Fitting a nanobody to the helical face of PatD

How does a binder cover oily side chains when charged ones stand right beside them? That is the problem on this largely helical site of PatD, the heterocyst frequency control protein from Cyanophyceae. Leucines and aromatic rings lie among arginines, a lysine and acidic residues, and burying a charge without a partner is costly.

The target sequence is: MNFSAYQQLKIDLQTLATDLTPLQQESGALVRQGQGFLSFWETQLAPLTGEQLPEKIYSAWRSLHTELYRGLRLLNTDLIFLQGSRSPNTQSQKQQQIQARLAQLDQYCTEIIKLGDRLTPEA

The starting nanobody is: EVQLVESGGGLVQPGRSLTLSCAASGFTFDFYITGWYRQAPGKQRELVAAILLDYKHYADSVKGRFTISRDNAKNSIYLQMNSLRPEDTALYYCAAIDLLTADTYWGQGTQVTVSS

Structure prediction before any mutation:
Amino acid sequence: MNFSAYQQLKIDLQTLATDLTPLQQESGALVRQGQGFLSFWETQLAPLTGEQLPEKIYSAWRSLHTELYRGLRLLNTDLIFLQGSRSPNTQSQKQQQIQARLAQLDQYCTEIIKLGDRLTPEA
Amino acid sequence: EVQLVESGGGLVQPGRSLTLSCAASGFTFDFYITGWYRQAPGKQRELVAAILLDYKHYADSVKGRFTISRDNAKNSIYLQMNSLRPEDTALYYCAAIDLLTADTYWGQGTQVTVSS
């Protein structure tokens, strides 16, 4: 199973974490970011079934993979509502929530990548 | 086809409670943000409450008074409105937002009037 898609997702999550404030100033940009994460999921991650994984690795992978998808849907929700917010206090609270979610999703990607590293023999 | 049908509106006195219901079909709740918007005469439509999975969001003006919930088995979304005020008077819309496209689907609306 190719784990490179999780590396790319991790990079994209980190990029959004860095660019959150500048993107918030651009009309529709946060909504497009959320759409991009779900589209990436559907094309690059949803097809991964994990059926080739050892049983013990499969269980851990499936749990993290499921939580990652759940978190991406919640991230998209956060981005839609931040884009539509006009209150500075609400924007600040939502920005903090988004940063926490991005960190959690980054950690899920890290744990999945570590599972993949255990499958690759040392060369 | 996404369909949303609201019910439960009416005329109530200030301080009383009302429950709105929305019967939903044509989508799965896991892929749509669902919730309630309202529009008072001469004002713009505004978000009241939304739910996705375990996530709930409320407008500041209704926090602590309104509660959104969802019953997946009945394909229904509810808005429990407590401690109603005259400024809550509006046409209330059930809404569903497609997470992938950001398209928004609307019901016909149910009127809530809070008056002495």

Residues are numbered sequentially along each chain, with no antibody numbering scheme. All structures and binding changes come from a model's predictions of the interface, and none is measured. Each variant is built on and compared with the reference, the best design so far.

What happens with L52P, a proline in the binder's CDR2? The variant is far less likely to bind, by the model. Leucine rests against target R73 and L74, whereas with proline the binder cannot be placed reliably. Proline's short, constraining ring may both remove packing and distort the loop.

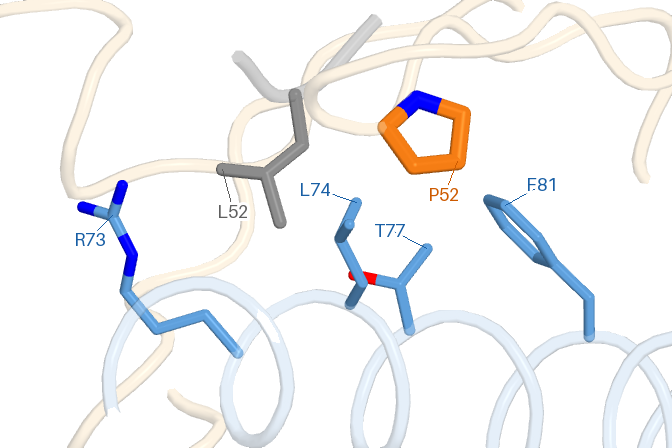
L52P beside target R73, L74, T77 and F81, with the old side chain gray, the new one orange and target residues blue. Only one of the repeated predictions is pictured each time, with dashes for its possible hydrogen bonds; the text follows the consensus of the predictions, so the two can differ.

How about L52M, together with L100R in CDR3? This pair is expected to enhance affinity greatly, and it becomes the reference. Methionine keeps the contacts with target R73 and L74 and also reaches T77. Arginine retains the backbone hydrogen bond to target Q35 and trades packing on L38 for a salt bridge with E42. Both gains are plausible contributors, but their shares cannot be separated.

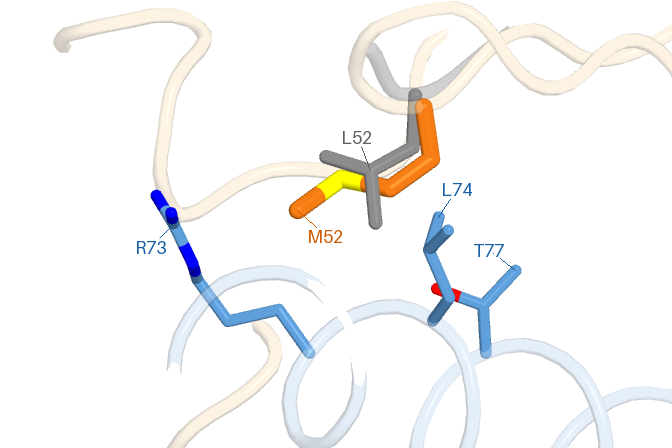
L52M with target R73, L74 and T77.

What does L99Y do in CDR3? It is expected to reduce affinity. Leucine lies against target L38, R73 and N76, with a backbone hydrogen bond to N76. Tyrosine instead meets target T77 and F81 in a different binding arrangement, suggesting that its ring fits the original space poorly.

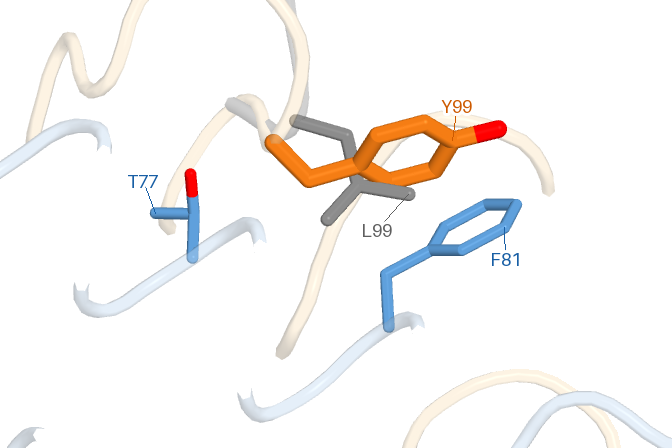
L99Y with target T77 and F81, the old binder overlaid on the new pose.

And Y55D, an acid in place of a CDR2 ring? By the model, binding becomes more likely, and this substitution is carried forward. Tyrosine hydrogen-bonds to target K94 and Q97. Aspartate forms a salt bridge with target R101 instead and still touches L74, while binder H57 gains contact with target T77. A negative charge probably suits this basic patch.

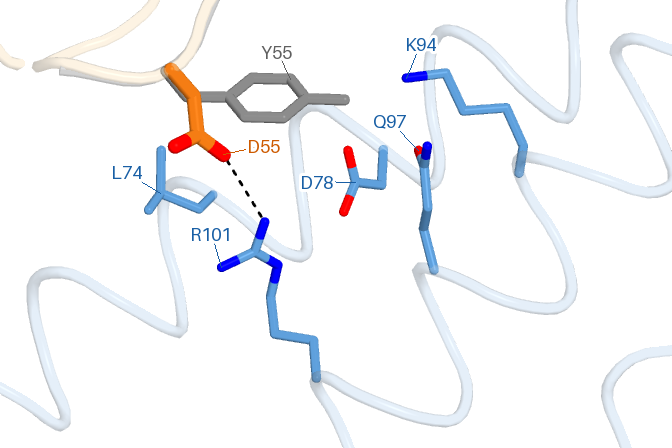
Y55D among target L74, D78, K94, Q97 and R101.

What follows from L53Q in the same loop? The model makes this variant less likely to bind. Leucine nestles against target R70, R73 and L74, but glutamine ends up at target F81 as the binder shifts. Arginine has a hydrocarbon stem beneath its charged tip, and those stems may prefer a nonpolar neighbor.

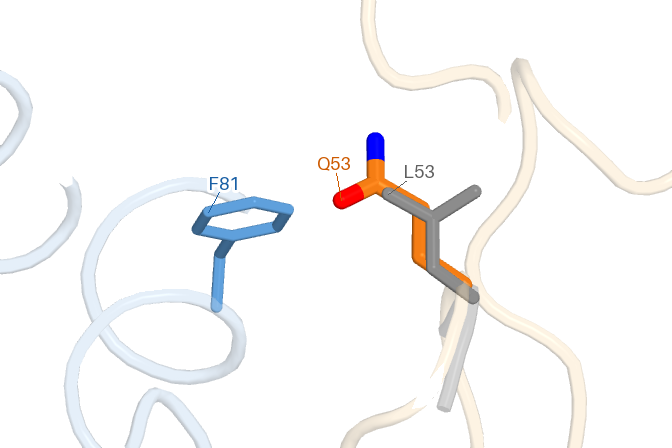
L53Q with target F81, the old binder overlaid on the new pose.

Suppose we combine F31R in CDR1 with L99I? Affinity is expected to fall. Phenylalanine covers target Y69 and R73, while arginine finds no lasting partner. The binder repositions, and residue 99 leaves target R73 and N76 for F81. Charge repulsion or isoleucine's branching near the backbone could be responsible.

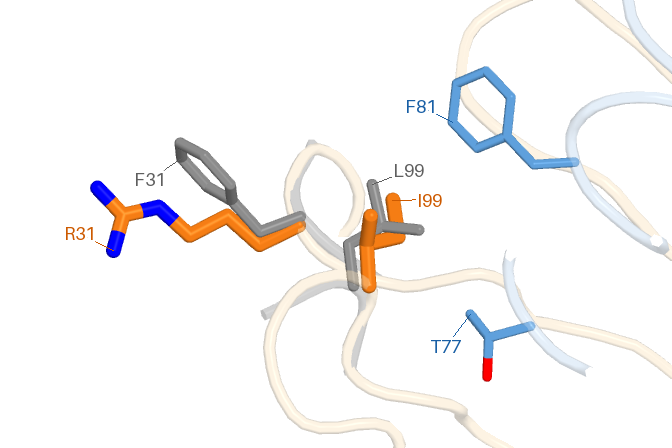
L99I and F31R with target T77 and F81, the old binder overlaid on the new pose.

What of M52A with D55Y? Together they are expected to reduce affinity sharply, and no dependable binding arrangement emerges. Alanine lacks methionine's reach across target R73, L74 and T77, and tyrosine cannot replace the salt bridge to target R101. Either loss could matter.

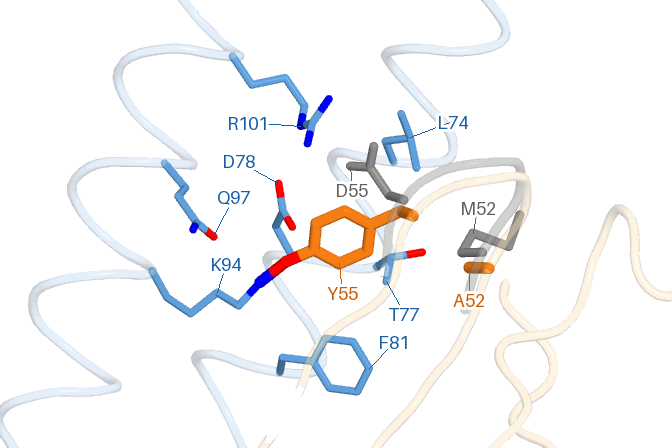
D55Y and M52A with target L74, T77, K94, Q97 and R101.

How does H57V fare in CDR2? It leaves the nanobody less likely to bind, by the model. Histidine touches target T77 and F81 and hydrogen-bonds to K94. Valine's side chain cannot make that bond, which may be why the binder settles differently, with valine against target Q83.

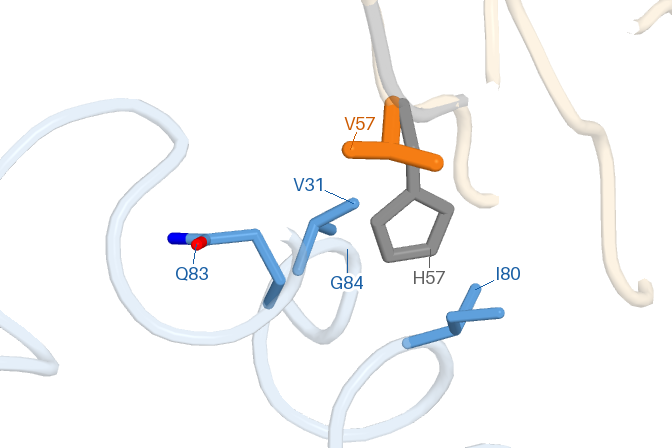
H57V with target V31, I80, Q83 and G84, the old binder overlaid on the new pose.

What if a CDR2 acid becomes a ring, as in D54Y? A large reduction in affinity is expected. Aspartate forms a salt bridge with target R70, and with tyrosine the model finds no convincing placement. That charge pair seems to help anchor the loop.

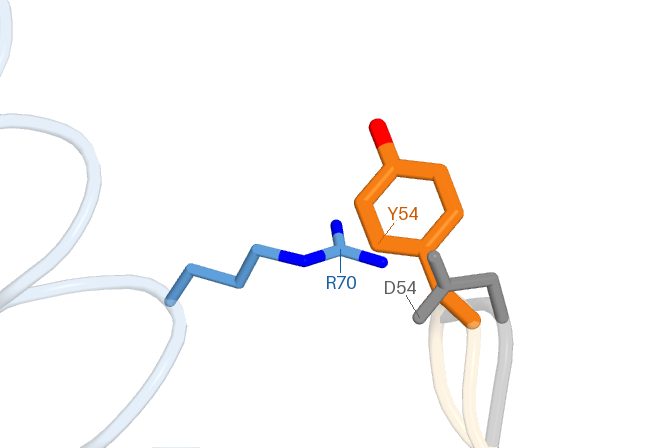
D54Y with target R70, the variant overlaid on the earlier pose.

What would the larger ring of H57W do? By the model, this variant is much less likely to bind. Histidine's contacts with target T77, F81 and K94 give way to tryptophan lying on V31, Q83 and G84 in another pose. Taken with valine, this suggests that histidine's particular size and polarity both count.

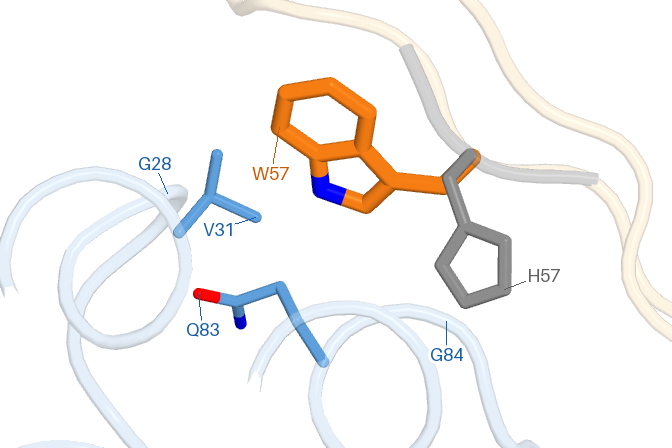
H57W with target G28, V31, Q83 and G84, the old binder overlaid on the new pose.

How do F31L and I33A act together in CDR1? They are expected to reduce affinity markedly. The binder moves, and leucine holds neither of phenylalanine's contacts with target Y69 and R73. Isoleucine spans target T77 and F81, while alanine touches only F81. Lost packing is a likely cause, though neither substitution is isolated.

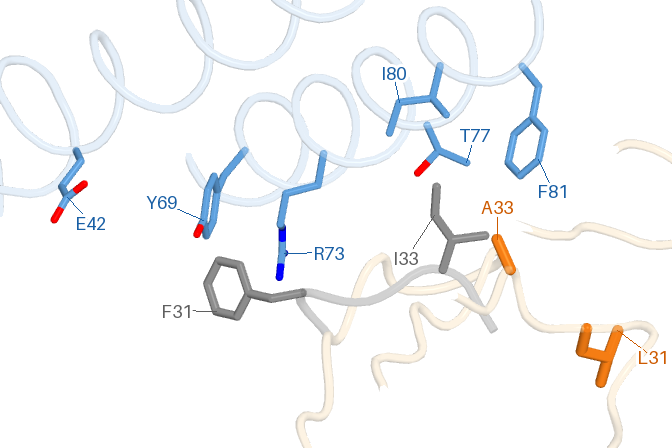
I33A and F31L with target Y69, R73, T77 and F81.

What does M52A do by itself? Binding becomes far less likely, by the model. Alanine keeps target T77 but loses R73 and L74. Elsewhere, binder H57 loses target T77 and binder I33 picks up target I80. Shortening residue 52 is thus enough for a large predicted loss, even with binder D55 intact.

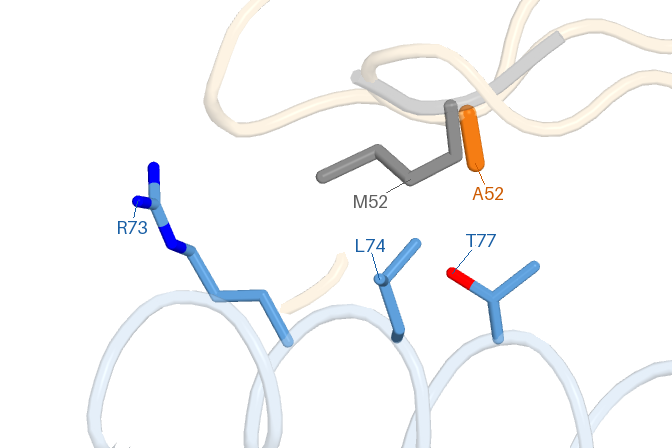
M52A with target R73, L74 and T77.

And if I33N accompanies L99P? Expected affinity drops steeply, and the binder has no well-defined position. The reference sets isoleucine on target T77 and F81, and leucine on R73 and N76. Asparagine brings polarity to the first patch, while proline may disturb the backbone hydrogen bond to target N76.

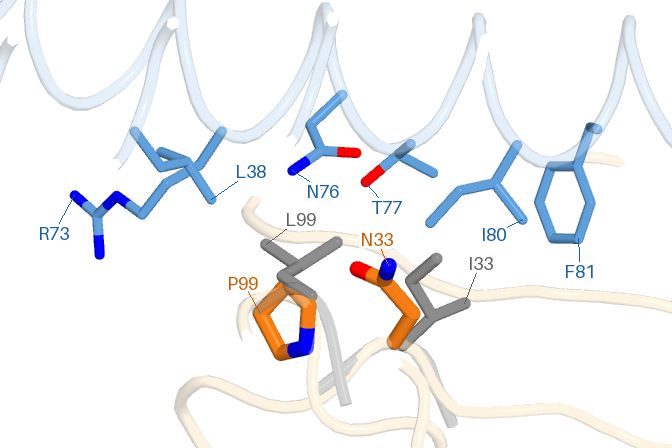
L99P and I33N with target R73, N76, T77 and F81, the variant overlaid on the earlier pose.

Where does I33T leave us? It makes the nanobody far less likely to bind, by the model, which cannot dock it with confidence. Threonine branches like isoleucine but is smaller and carries a hydroxyl. The surface at target T77 and F81 apparently favors fuller nonpolar cover.

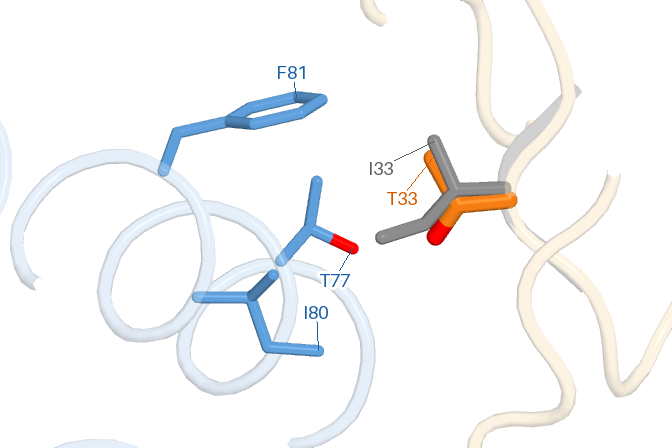
I33T with target T77, I80 and F81, the variant overlaid on the earlier pose.

What about exchanging a ring for a chain with F31M? This is expected to enhance affinity, and the variant becomes the reference. Phenylalanine contacts target Y69 and R73, whereas methionine keeps only R73. A flexible chain might fit more comfortably, but the contacts do not explain the gain.

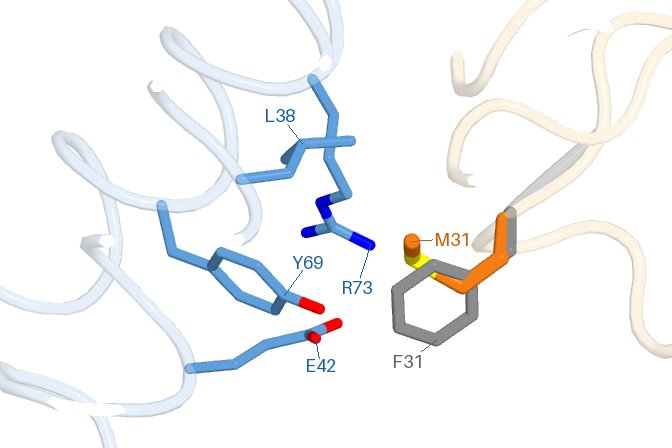
F31M with target L38, E42, Y69 and R73.

How does M52P behave alongside A102V in CDR3? The pair is expected to reduce affinity greatly, and yields no trustworthy pose. Methionine covers target R73, L74 and T77, while alanine only grazes V31 and Q35. The earlier proline variant casts suspicion on position 52, although valine may contribute.

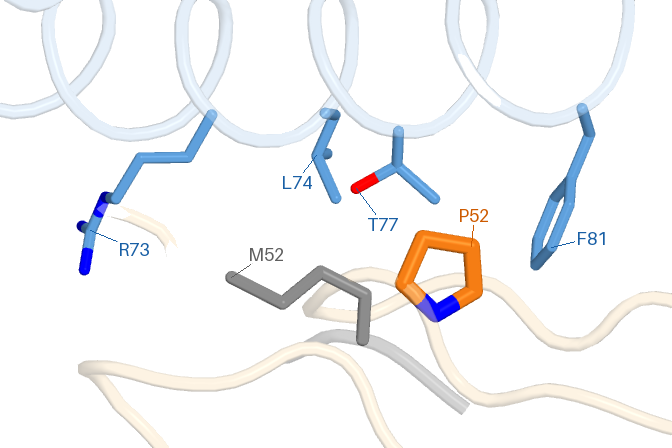
M52P with target R73, L74, T77 and F81, the variant overlaid on the earlier pose.

What comes of I33V with M52N? By the model, binding is much less likely. Valine preserves the contacts with target T77 and F81. Asparagine hydrogen-bonds to target T77 and the backbone of R73, but gives up methionine's packing on R73 and L74. The new bonds may not repay that loss, though valine's smaller size could also matter.

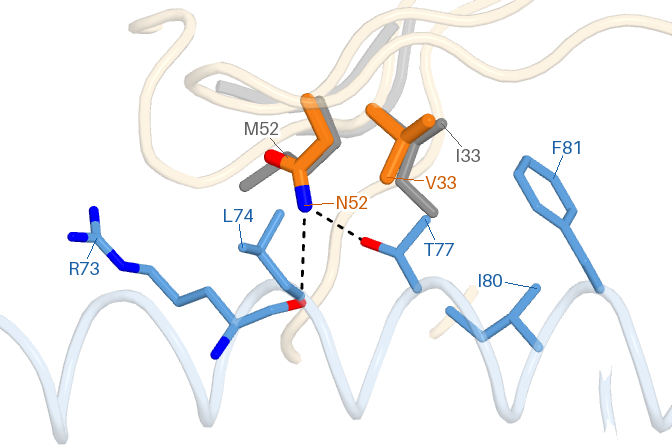
M52N and I33V with target R73, L74, T77, I80 and F81.

Suppose H57Y is paired with R100G? Reduced affinity is expected. In an altered pose, residue 57 leaves target T77, F81 and K94 for V31 and Q83. Glycine merely brushes target L74, and arginine's bonds to Q35 and E42 are gone. Either substitution could drive the rearrangement.

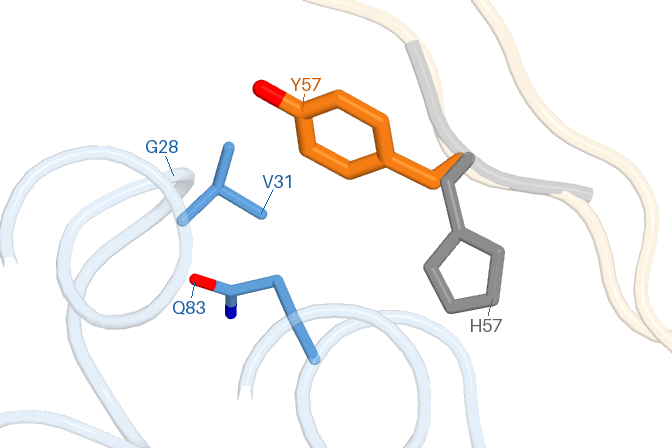
H57Y with target G28, V31 and Q83, the old binder overlaid on the new pose.

What does M31D do, placing an acid near target R73? The variant is far less likely to bind, by the model. Methionine leans on that arginine, but aspartate makes no stable contact and the binder shifts. This position seems to call for nonpolar packing, and a nearby opposite charge does not guarantee a salt bridge.

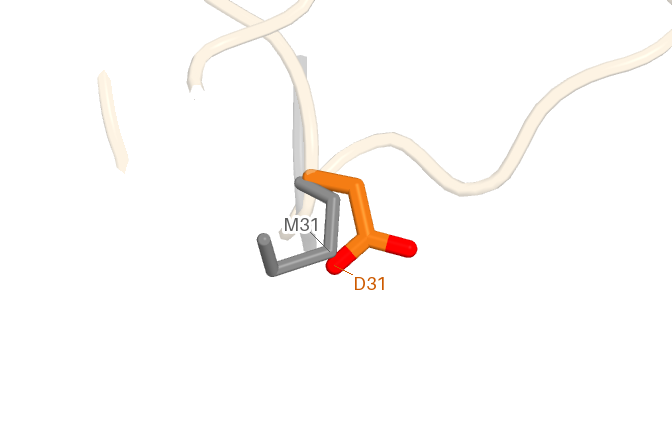
M31D, with the old binder overlaid on the new pose.

The best design of the series carries F31M, L52M, Y55D and L100R. Its interface is confidently predicted, and it is far more likely to bind than the start, by the model.

Its sequence is: EVQLVESGGGLVQPGRSLTLSCAASGFTFDMYITGWYRQAPGKQRELVAAIMLDDKHYADSVKGRFTISRDNAKNSIYLQMNSLRPEDTALYYCAAIDLRTADTYWGQGTQVTVSS

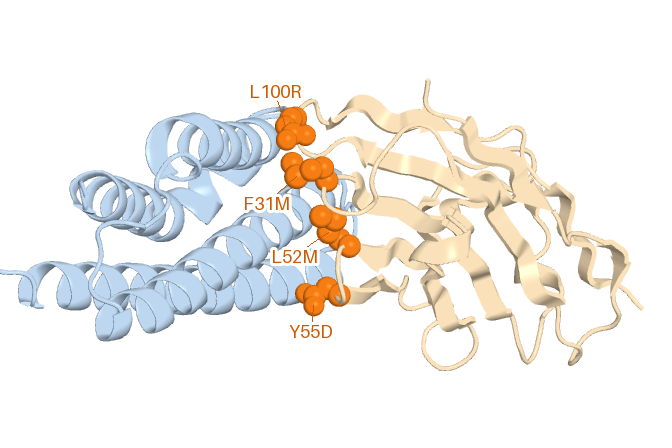
The whole final complex, target pale blue and binder pale orange, with side chains that differ from the start as orange spheres.

So what does PatD want from a binder? At the center, the predictions favor substantial nonpolar side chains: binder I33 on target T77 and F81, binder M52 and L53 around target R73 and L74, and binder M31 and L99 against target R73. Binder H57 adds a compact ring that both packs and hydrogen-bonds to target K94. Framework L47 and A50 also cover target F81, though no variant tests them.

Around that center, the predictions favor matched charges: binder D54 with target R70, binder D55 with target R101, and binder R100 with target E42, the last supported only by paired substitutions. The binder's CDR3 backbone adds hydrogen bonds to target Q35 and N76. The predictions argue against shrinking residue 52 or making it proline, adding polarity at 33 or 53, placing an acid at 31, and putting bulky aromatic rings at 54, 57 or 99.